# Designing an antibody Fv against cytochrome c oxidase subunit VIb

The target is cytochrome c oxidase subunit VIb from Agaricomycetes.

Target sequence: MGWFSSSKPQQPDAASRSDRQKCWDSRDAYFKCLDAAGILTPGEETGARCKAENEVYEQNCAKSWIDYFNKRRVLAEQQKSVLIQADNQRHSARK

Starting binder, numbered sequentially along each chain: VH: QITLKESGPTLVKPTQTLTLTCTVSGFSLTSNEVNWIRQPPGKALEWLGVIEGSGSTDYNAAFMSRLTITKDNSKNQVVLTMNNMDPVDTATYYCARTLPKPMSEAFDYWGQGTLVTVSS VL: DIQMTQSPSSLSASVGDRVTITCKASQDIDIFLAWYQQKPGKAPKLLIYDGIIRYTGVPDRFSGSGYGTDFTFTISSLQPEDIATYFCQQYYGLTLTFGQGTKLEIK

Here is the predicted structure of the unmutated complex.
């Protein structure tokens, strides 16, 4: 008769290049899903949108890596979005 | 302090096999990755391959048919073997450690390099 | 393999100048880029990794920016000891590749 602890590691240690590549590939799949859905910030998706991709991402990456990559995505997209919005507003104001 | 040093022959004849040894200090080969990189005179650096803490290896596809990287963890030595040398393989050969950050494959420590000349 | 193309191939600048060097990747490499300094006859030194993060002990006049395919390396105020070749390296692909380098000289 066996029993299981409820404690579990959420993600593998990515010490090898292969493990790092699995983490990066699953992140890319999740971020592509967010891009297709027009979602900037990871975690703001609704319903089951991108849930499968996020689960694989969380399985393959350490939590500190997920936090880091998610912050880097938001920073990069916010800088692009702010510059595009400022330029569009300037063009509209010319009218 | 963390050091890497390349040693081996400086002159090799065409078709012969090159063997270079990288001796490391200040870190463990069981928990760090060591790479071989070369630089032909006046040209860009070329990554040759890596050996991981586990002993697993990855090679640049352009060289993998004639390239082997091995190590001895207890001797702190990483060995590059490259078969069928040609004059175009003349370069400075470096060993370098992968930055021990889980998200990076940059190289934080390099050996001084050793020039290998391939000529008749 | 992912090709890294640097611009310019060489440049000359005066002490105190702001210097900018670019790398362009042949495909999206996200943040996975490092910058190195190499002086003649010496091994490279790591300056920047993950596109923007300064390696330990690197002076704050050195910085990196960019994401995806277009990356920029900047020296905010050029010093005499900064004469070197600078190059990028990507680590998104399984085969690691380097830019051809930018030779920086002082006028």
């Amino acid at each position: 008769m066996g029993w299981f602890s409820s404690s579990k590691p959420q993600q593998p240690d990515a010490a090898s290049r292969s493990d790092r590549q699995k983490c990066w590939d699953s992140r890319d799949a999740y971020f592509k899903c967010l891009d297709a859905a027009g979602i900037l910030t990871p975690g703001e998706e609704t319903g089951a949108r991108c849930k499968a991709e996020n689960e694989v991402y969380e399985q393959n990456c350490a939590k500190s890596w997920i936090d880091y990559f998610n912050k880097r995505r938001v920073l990069a997209e916010q800088q692009k979005s702010v510059l595009i919005q400022a330029d569009n507003q300037r063009h509209s104001a010319r009218k | 302090q963390i050091t890497l040093k390349e040693s081996g022959p400086t002159l090799v004849k065409p078709t012969q096999t090159l063997t270079l040894t990288c001796t490391v200090s200040g870190f463990s080969l069981t928990s760090n990755e060591v790479n071989w990189i070369r630089q032909p005179p006046g040209k860009a650096l070329e990554w040759l391959g890596v050996i991981e803490g586990s002993g697993s290896t990855d090679y640049n596809a352009a060289f993998m048919s004639r390239l082997t990287i091995t190590k001895d963890n207890s001797k702190n030595q990483v060995v590059l073997t490259m078969n069928n040398m040609d004059p175009v393989d003349t370069a400075t050969y470096y060993c370098a450690r992968t930055l021990p950050k889980p998200m990076s494959e940059a190289f934080d420590y390099w050996g001084q390099g050793t020039l290998v000349t391939v000529s008749s | 393999d992912i090709q890294m193309t640097q611009s310019p191939s060489s440049l000359s600048a005066s002490v105190g100048d702001r210097v900018t060097i670019t790398c362009k990747a042949s495909q999206d490499i996200d943040i996975f880029l490092a910058w190195y300094q190499q002086k003649p006859g010496k091994a490279p030194k790591l300056l920047i990794y993950d596109g923007i993060i300064r390696y330990t002990g690197v002076p704050d006049r050195f910085s990196g920016s960019g994401y995806g395919t277009d990356f920029t390396f900047t020296i905010s105020s050029l010093q005499p000891e900064d004469i070197a070749t600078y190059f990028c390296q990507q680590y998104y692909g399984l085969t690691l590749t380097f830019g051809q380098g930018t030779k920086l000289e002082i006028k």

All structures and binding effects here are computed predictions, untested by experiment.

## The loops around target Tyr68 and Arg72

With VL Asp50 to Ser and VL Ile53 to Val, does the design bind more tightly or more loosely than its parent, the best design so far?

Result: More loosely, by prediction, so the starting design remains the parent. In CDR-L2, VL Asp50 hydrogen-bonds to target Tyr68 and has a backbone hydrogen bond with Arg72, while VL Ile53 rests against target Tyr68. Neither smaller replacement keeps a steady contact, and the binder shifts. Either edit could be responsible.

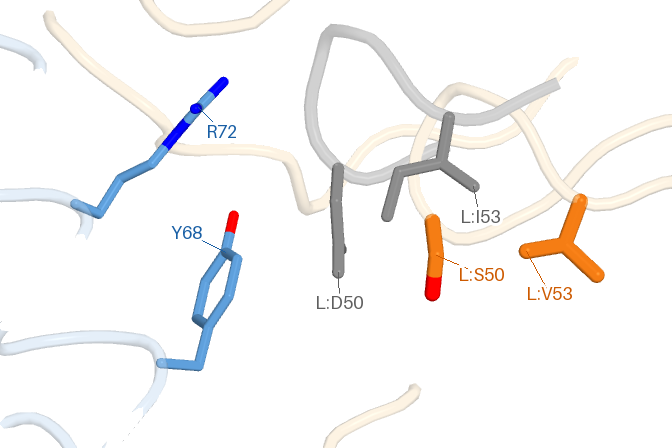
VL Asp50 to Ser and Ile53 to Val beside target Tyr68 and Arg72, with old side chains gray, new ones orange and target residues blue. Here and below, any dashes link polar atoms that lie close in one sampled model; the description keeps to bonds found in a majority of the models.

What do VH Met103 to Pro and VL Asp30 to Trp do to the interaction?

Result: They tighten the modeled interaction, and both carry forward. In CDR-H3, VH Pro103 exchanges methionine's contact with target Trp65 for Trp24, Tyr68 and Phe69. In CDR-L1, VL Trp30 gives up a salt bridge to target Arg27 but lies against Arg27, Phe31, Phe69, Arg72 and Arg73. Rings plausibly suit these aromatic and flat arginine surfaces, though neither edit is tested alone.

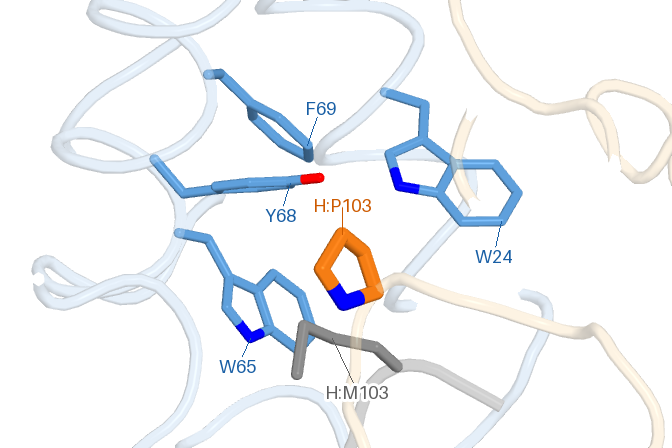
VH Met103 to Pro among target Trp24, Trp65, Tyr68 and Phe69.

What is the verdict on VH Glu33 to Asn with VL Ile53 to Phe?

Result: Neutral in the prediction, so the parent stays. VH Glu33, in CDR-H1, has no stable partner in this parent, and asparagine only grazes target Ala14 and Ala15. VL Phe53 retains target Tyr68 and also reaches Arg72, without evident benefit.

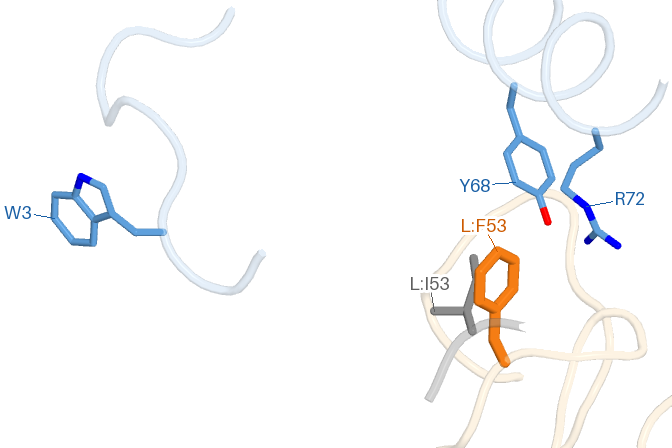
VL Ile53 to Phe with target Trp3, Tyr68 and Arg72.

## CDR-H3, CDR-L3 and their surroundings

How do VH Pro102 to Ser and VL Leu94 to Lys change engagement?

Result: They strengthen predicted engagement, and both enter the parent. VH Pro102 sits against target Trp65, which serine merely brushes. In CDR-L3, VL Lys94 keeps leucine's backbone hydrogen bond with target Arg17. These contacts do not explain the gain.

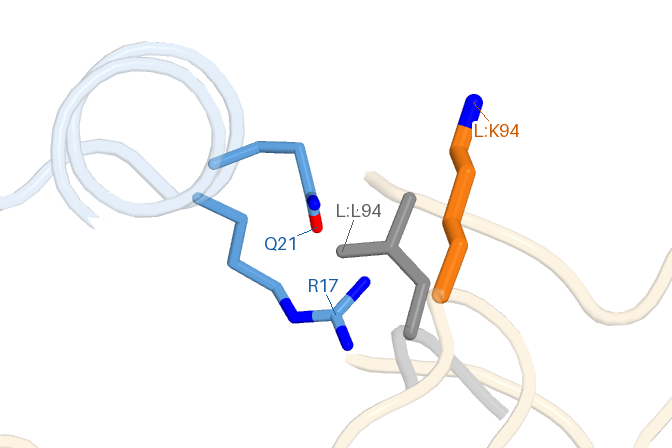
VL Leu94 to Lys near target Arg17 and Gln21.

Do VL Tyr91 to His and VL Gly93 to Tyr disrupt association?

Result: No, computed association is about the same, and the parent stands. The original CDR-L3 residues only skim target Trp24 and Arg17, respectively, and their replacements find no lasting partner. There is probably little here to lose.

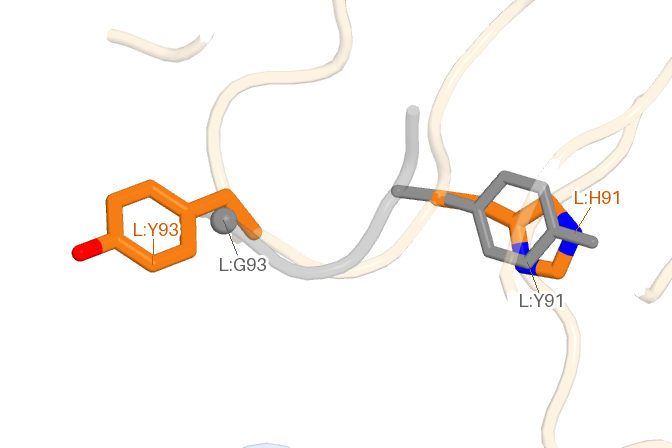
VL Tyr91 to His and Gly93 to Tyr, with no target residue near enough to show.

Does VH Lys101 to Arg make binding tighter or looser?

Result: Neither; the design is expected to bind about as well, and the edit is left behind. In this parent the lysine touches target Lys8, whereas arginine makes no consistent contact. That meeting of like charges seems to contribute little.

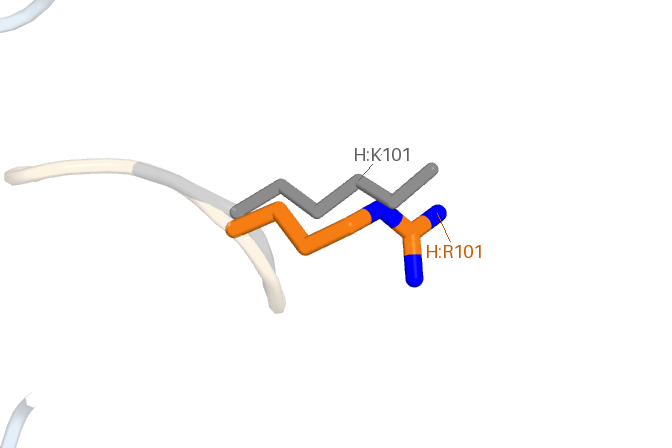
VH Lys101 to Arg, with the old binder overlaid on the new pose and no target residue close enough to draw.

What does VL Ile53 to Trp do to the interaction?

Result: Nothing notable; the modeled interaction holds, and isoleucine stays. Tryptophan replaces packing against target Tyr68 with a hydrogen bond and leans on Arg72, apparently an even trade.

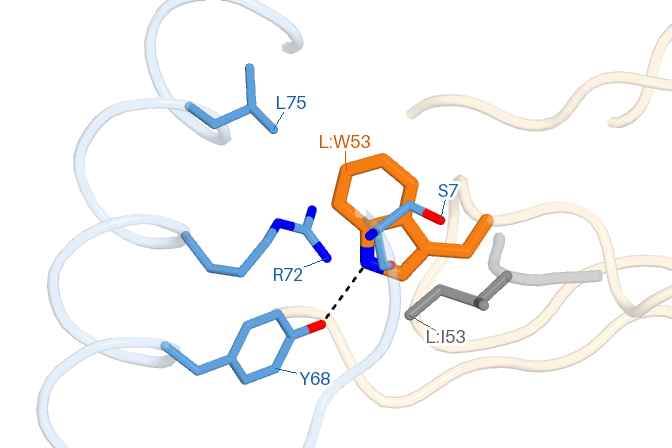
VL Ile53 to Trp with target Ser7, Tyr68, Arg72 and Leu75.

What is the verdict on VH Val50 to Thr with VH Pro103 to Gly?

Result: Detrimental to predicted binding, so both are dropped. In CDR-H2, threonine meets target Arg17 just as valine does. VH Pro103 fits against target Trp65, Tyr68 and Phe69, but glycine makes only glancing contact with Arg20, Trp24 and Trp65. Losing proline's ring and rigidity is the likelier cause, although the threonine may contribute.

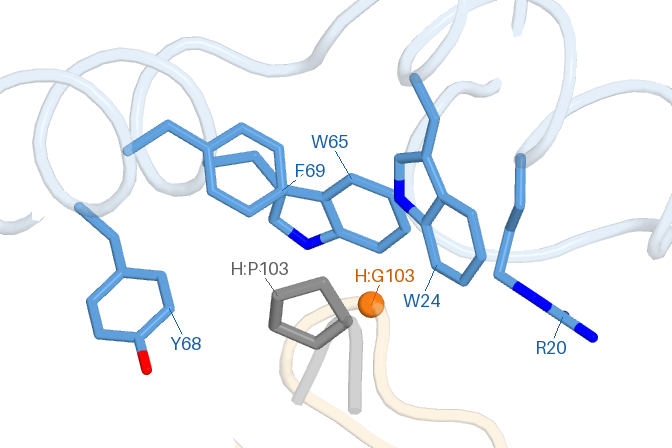
VH Pro103 to Gly with target Arg20, Trp24, Trp65, Tyr68 and Phe69.

## The charges around the target's arginines

Do VH Asp58 to Gly and VL Ile31 to Tyr disrupt association?

Result: Yes, predicted association is severely disrupted, and the parent is retained. VH Asp58, in CDR-H2, forms a salt bridge with target Arg17, and VL Ile31, in CDR-L1, touches target Arg72. The edited binder cannot be placed reliably, so its contacts are unknown. A lost charge pair, crowding by tyrosine, or both could be at work.

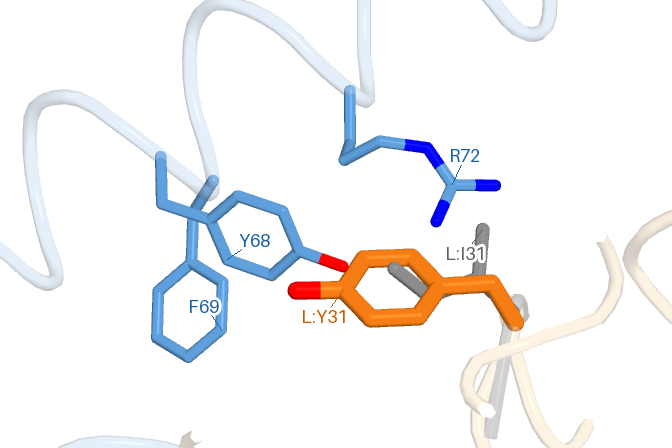
VL Ile31 to Tyr, overlaid on the parent's pose, with target Tyr68, Phe69 and Arg72.

How do VL Ile31 to Glu and VL Lys94 to Glu change engagement?

Result: They weaken computed engagement, and neither is kept. VL Glu31 still touches target Arg72 and adds a salt bridge to Arg27, while VL Glu94 preserves the backbone bond with target Arg17. However, the binder shifts, and VL Trp30 leaves target Arg27, Phe69 and Arg72 for Asp28. That lost packing may outweigh the new charge pair.

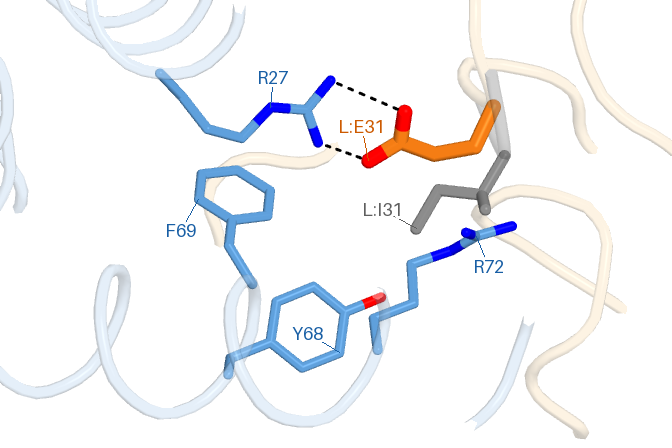
VL Ile31 to Glu with target Arg27, Tyr68, Phe69 and Arg72.

With VH Glu105 to Gln and VL Ile53 to Glu, is binding tighter or looser?

Result: Neither; predicted binding is similar, and the parent stays. In CDR-H3, glutamine gives up salt bridges to target Arg17 and Arg20, but hydrogen-bonds to Arg20 and still touches Trp24. VL Glu53 swaps packing for a hydrogen bond to target Tyr68 and a salt bridge with Arg72. The edits may offset each other, or each may matter little.

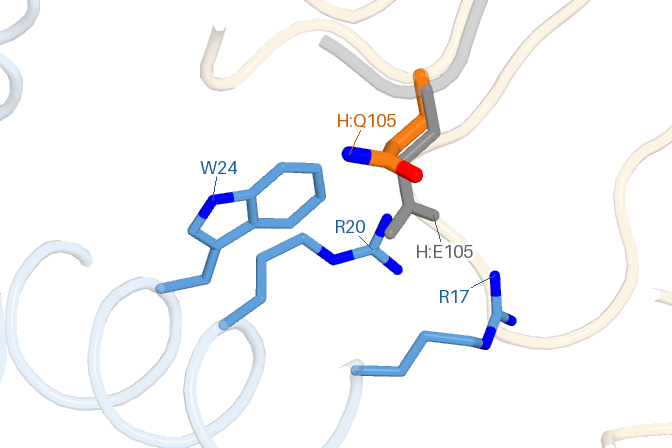
VH Glu105 to Gln with target Arg17, Arg20 and Trp24.

What does VL Lys94 to Thr do to the interaction?

Result: The modeled interaction holds, and lysine remains. The backbone hydrogen bond with target Arg17 survives, as it does with leucine and glutamate. Lysine's positive charge therefore looks dispensable.

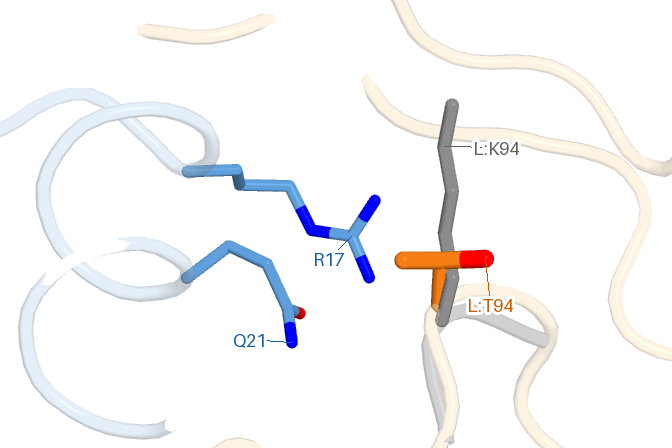
VL Lys94 to Thr near target Arg17 and Gln21.

## CDR-L1 beside target Trp24 and Arg27

What is the verdict on VL Phe32 to Trp?

Result: Detrimental in the prediction, so the edit is discarded. Phenylalanine lies against target Arg27 and Phe69, and tryptophan keeps both while adding Trp24. The contacts alone do not explain the loss, though the larger ring may fit less comfortably.

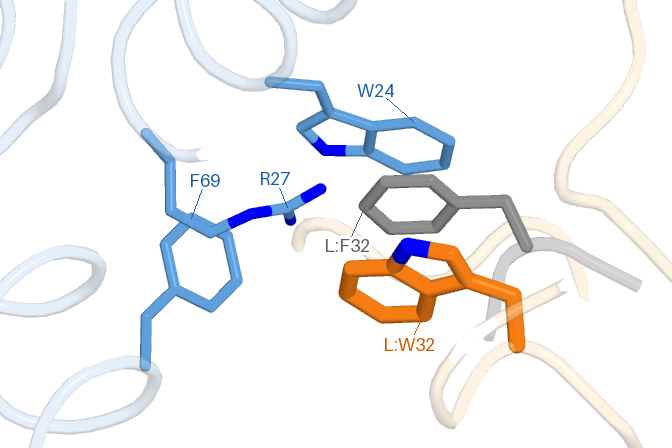
VL Phe32 to Trp with target Trp24, Arg27 and Phe69.

How does VL Phe32 to His change engagement?

Result: It strengthens predicted engagement and joins the parent. Histidine leaves target Phe69, nestles against Trp24 and Arg27, and hydrogen-bonds to Arg27. The binder shifts, bringing VH Glu105 against target Arg20 and VL Ile31 against target Tyr68. Since tryptophan also reaches target Trp24, histidine's compact ring and hydrogen bond are the likelier advantages.

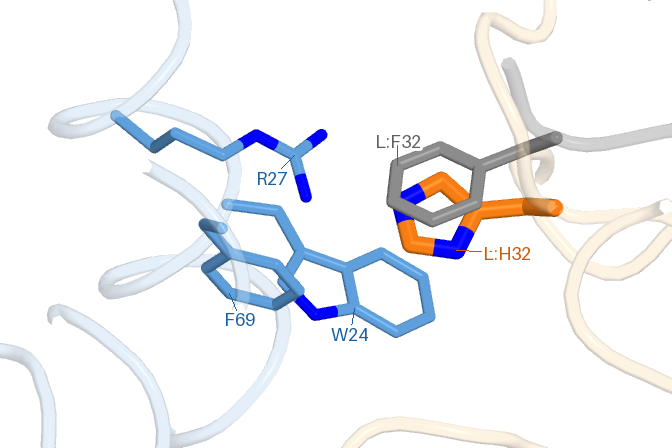
VL Phe32 to His with target Trp24, Arg27 and Phe69.

Do VH Ser102 to Phe and VL His32 to Phe disrupt association?

Result: Yes, modeled association weakens, and the parent stands. Where serine only grazes target Trp65, VH Phe102 presses on target Arg20, Trp65 and Phe69, but VH Pro103 loses its own contact with Trp65. VL Phe32 trades target Trp24 for Phe69 and forfeits the hydrogen bond to Arg27. Undoing the histidine edit could explain the decline, leaving the effect of VH Phe102 uncertain.

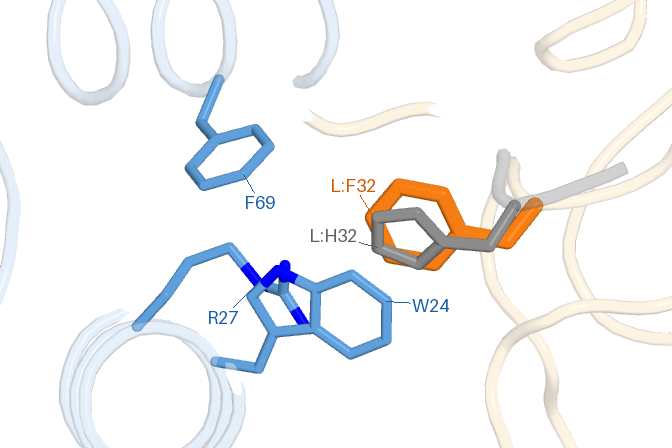
VL His32 to Phe with target Trp24, Arg27 and Phe69.

## The whole interface

The best design carries VH Pro102 to Ser, VH Met103 to Pro, VL Asp30 to Trp, VL Phe32 to His and VL Leu94 to Lys. It is predicted to bind far better than the start, with a confidently modeled interface.

Final sequence: VH: QITLKESGPTLVKPTQTLTLTCTVSGFSLTSNEVNWIRQPPGKALEWLGVIEGSGSTDYNAAFMSRLTITKDNSKNQVVLTMNNMDPVDTATYYCARTLPKSPSEAFDYWGQGTLVTVSS VL: DIQMTQSPSSLSASVGDRVTITCKASQDIWIHLAWYQQKPGKAPKLLIYDGIIRYTGVPDRFSGSGYGTDFTFTISSLQPEDIATYFCQQYYGKTLTFGQGTKLEIK

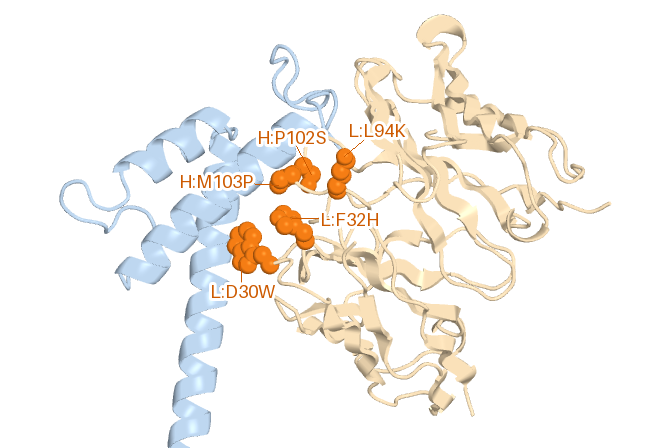
The final complex, with the target pale blue, the binder pale orange and side chains that differ from the start as orange spheres.

The predictions favor rings against the target's aromatic and arginine-rich helices: VH Pro103 on target Trp65, Tyr68 and Phe69, and VL Trp30 across target Arg27, Phe31, Phe69, Arg72 and Arg73. Beside target Trp24 and Arg27 they favor the small polar ring of VL His32, the only gain traced to a single edit.

Acidic side chains complete the modeled interface. VH Glu33, Asp58 and Glu105 pair with the target's Arg17 and Arg20 patch, VH Glu52 hydrogen-bonds to the backbone of target Arg17, and VL Asp50 engages target Tyr68 and Arg72. Paired edits suggest keeping the two aspartates in particular. VL position 53 tolerates varied side chains that still reach target Tyr68, and VL position 94 accepts lysine or threonine.

The predictions discourage tryptophan at VL position 32 and, on the weaker evidence of paired edits, glycine at VH position 103 and tyrosine or glutamate at VL position 31. An added contact or salt bridge does not by itself ensure tighter predicted binding.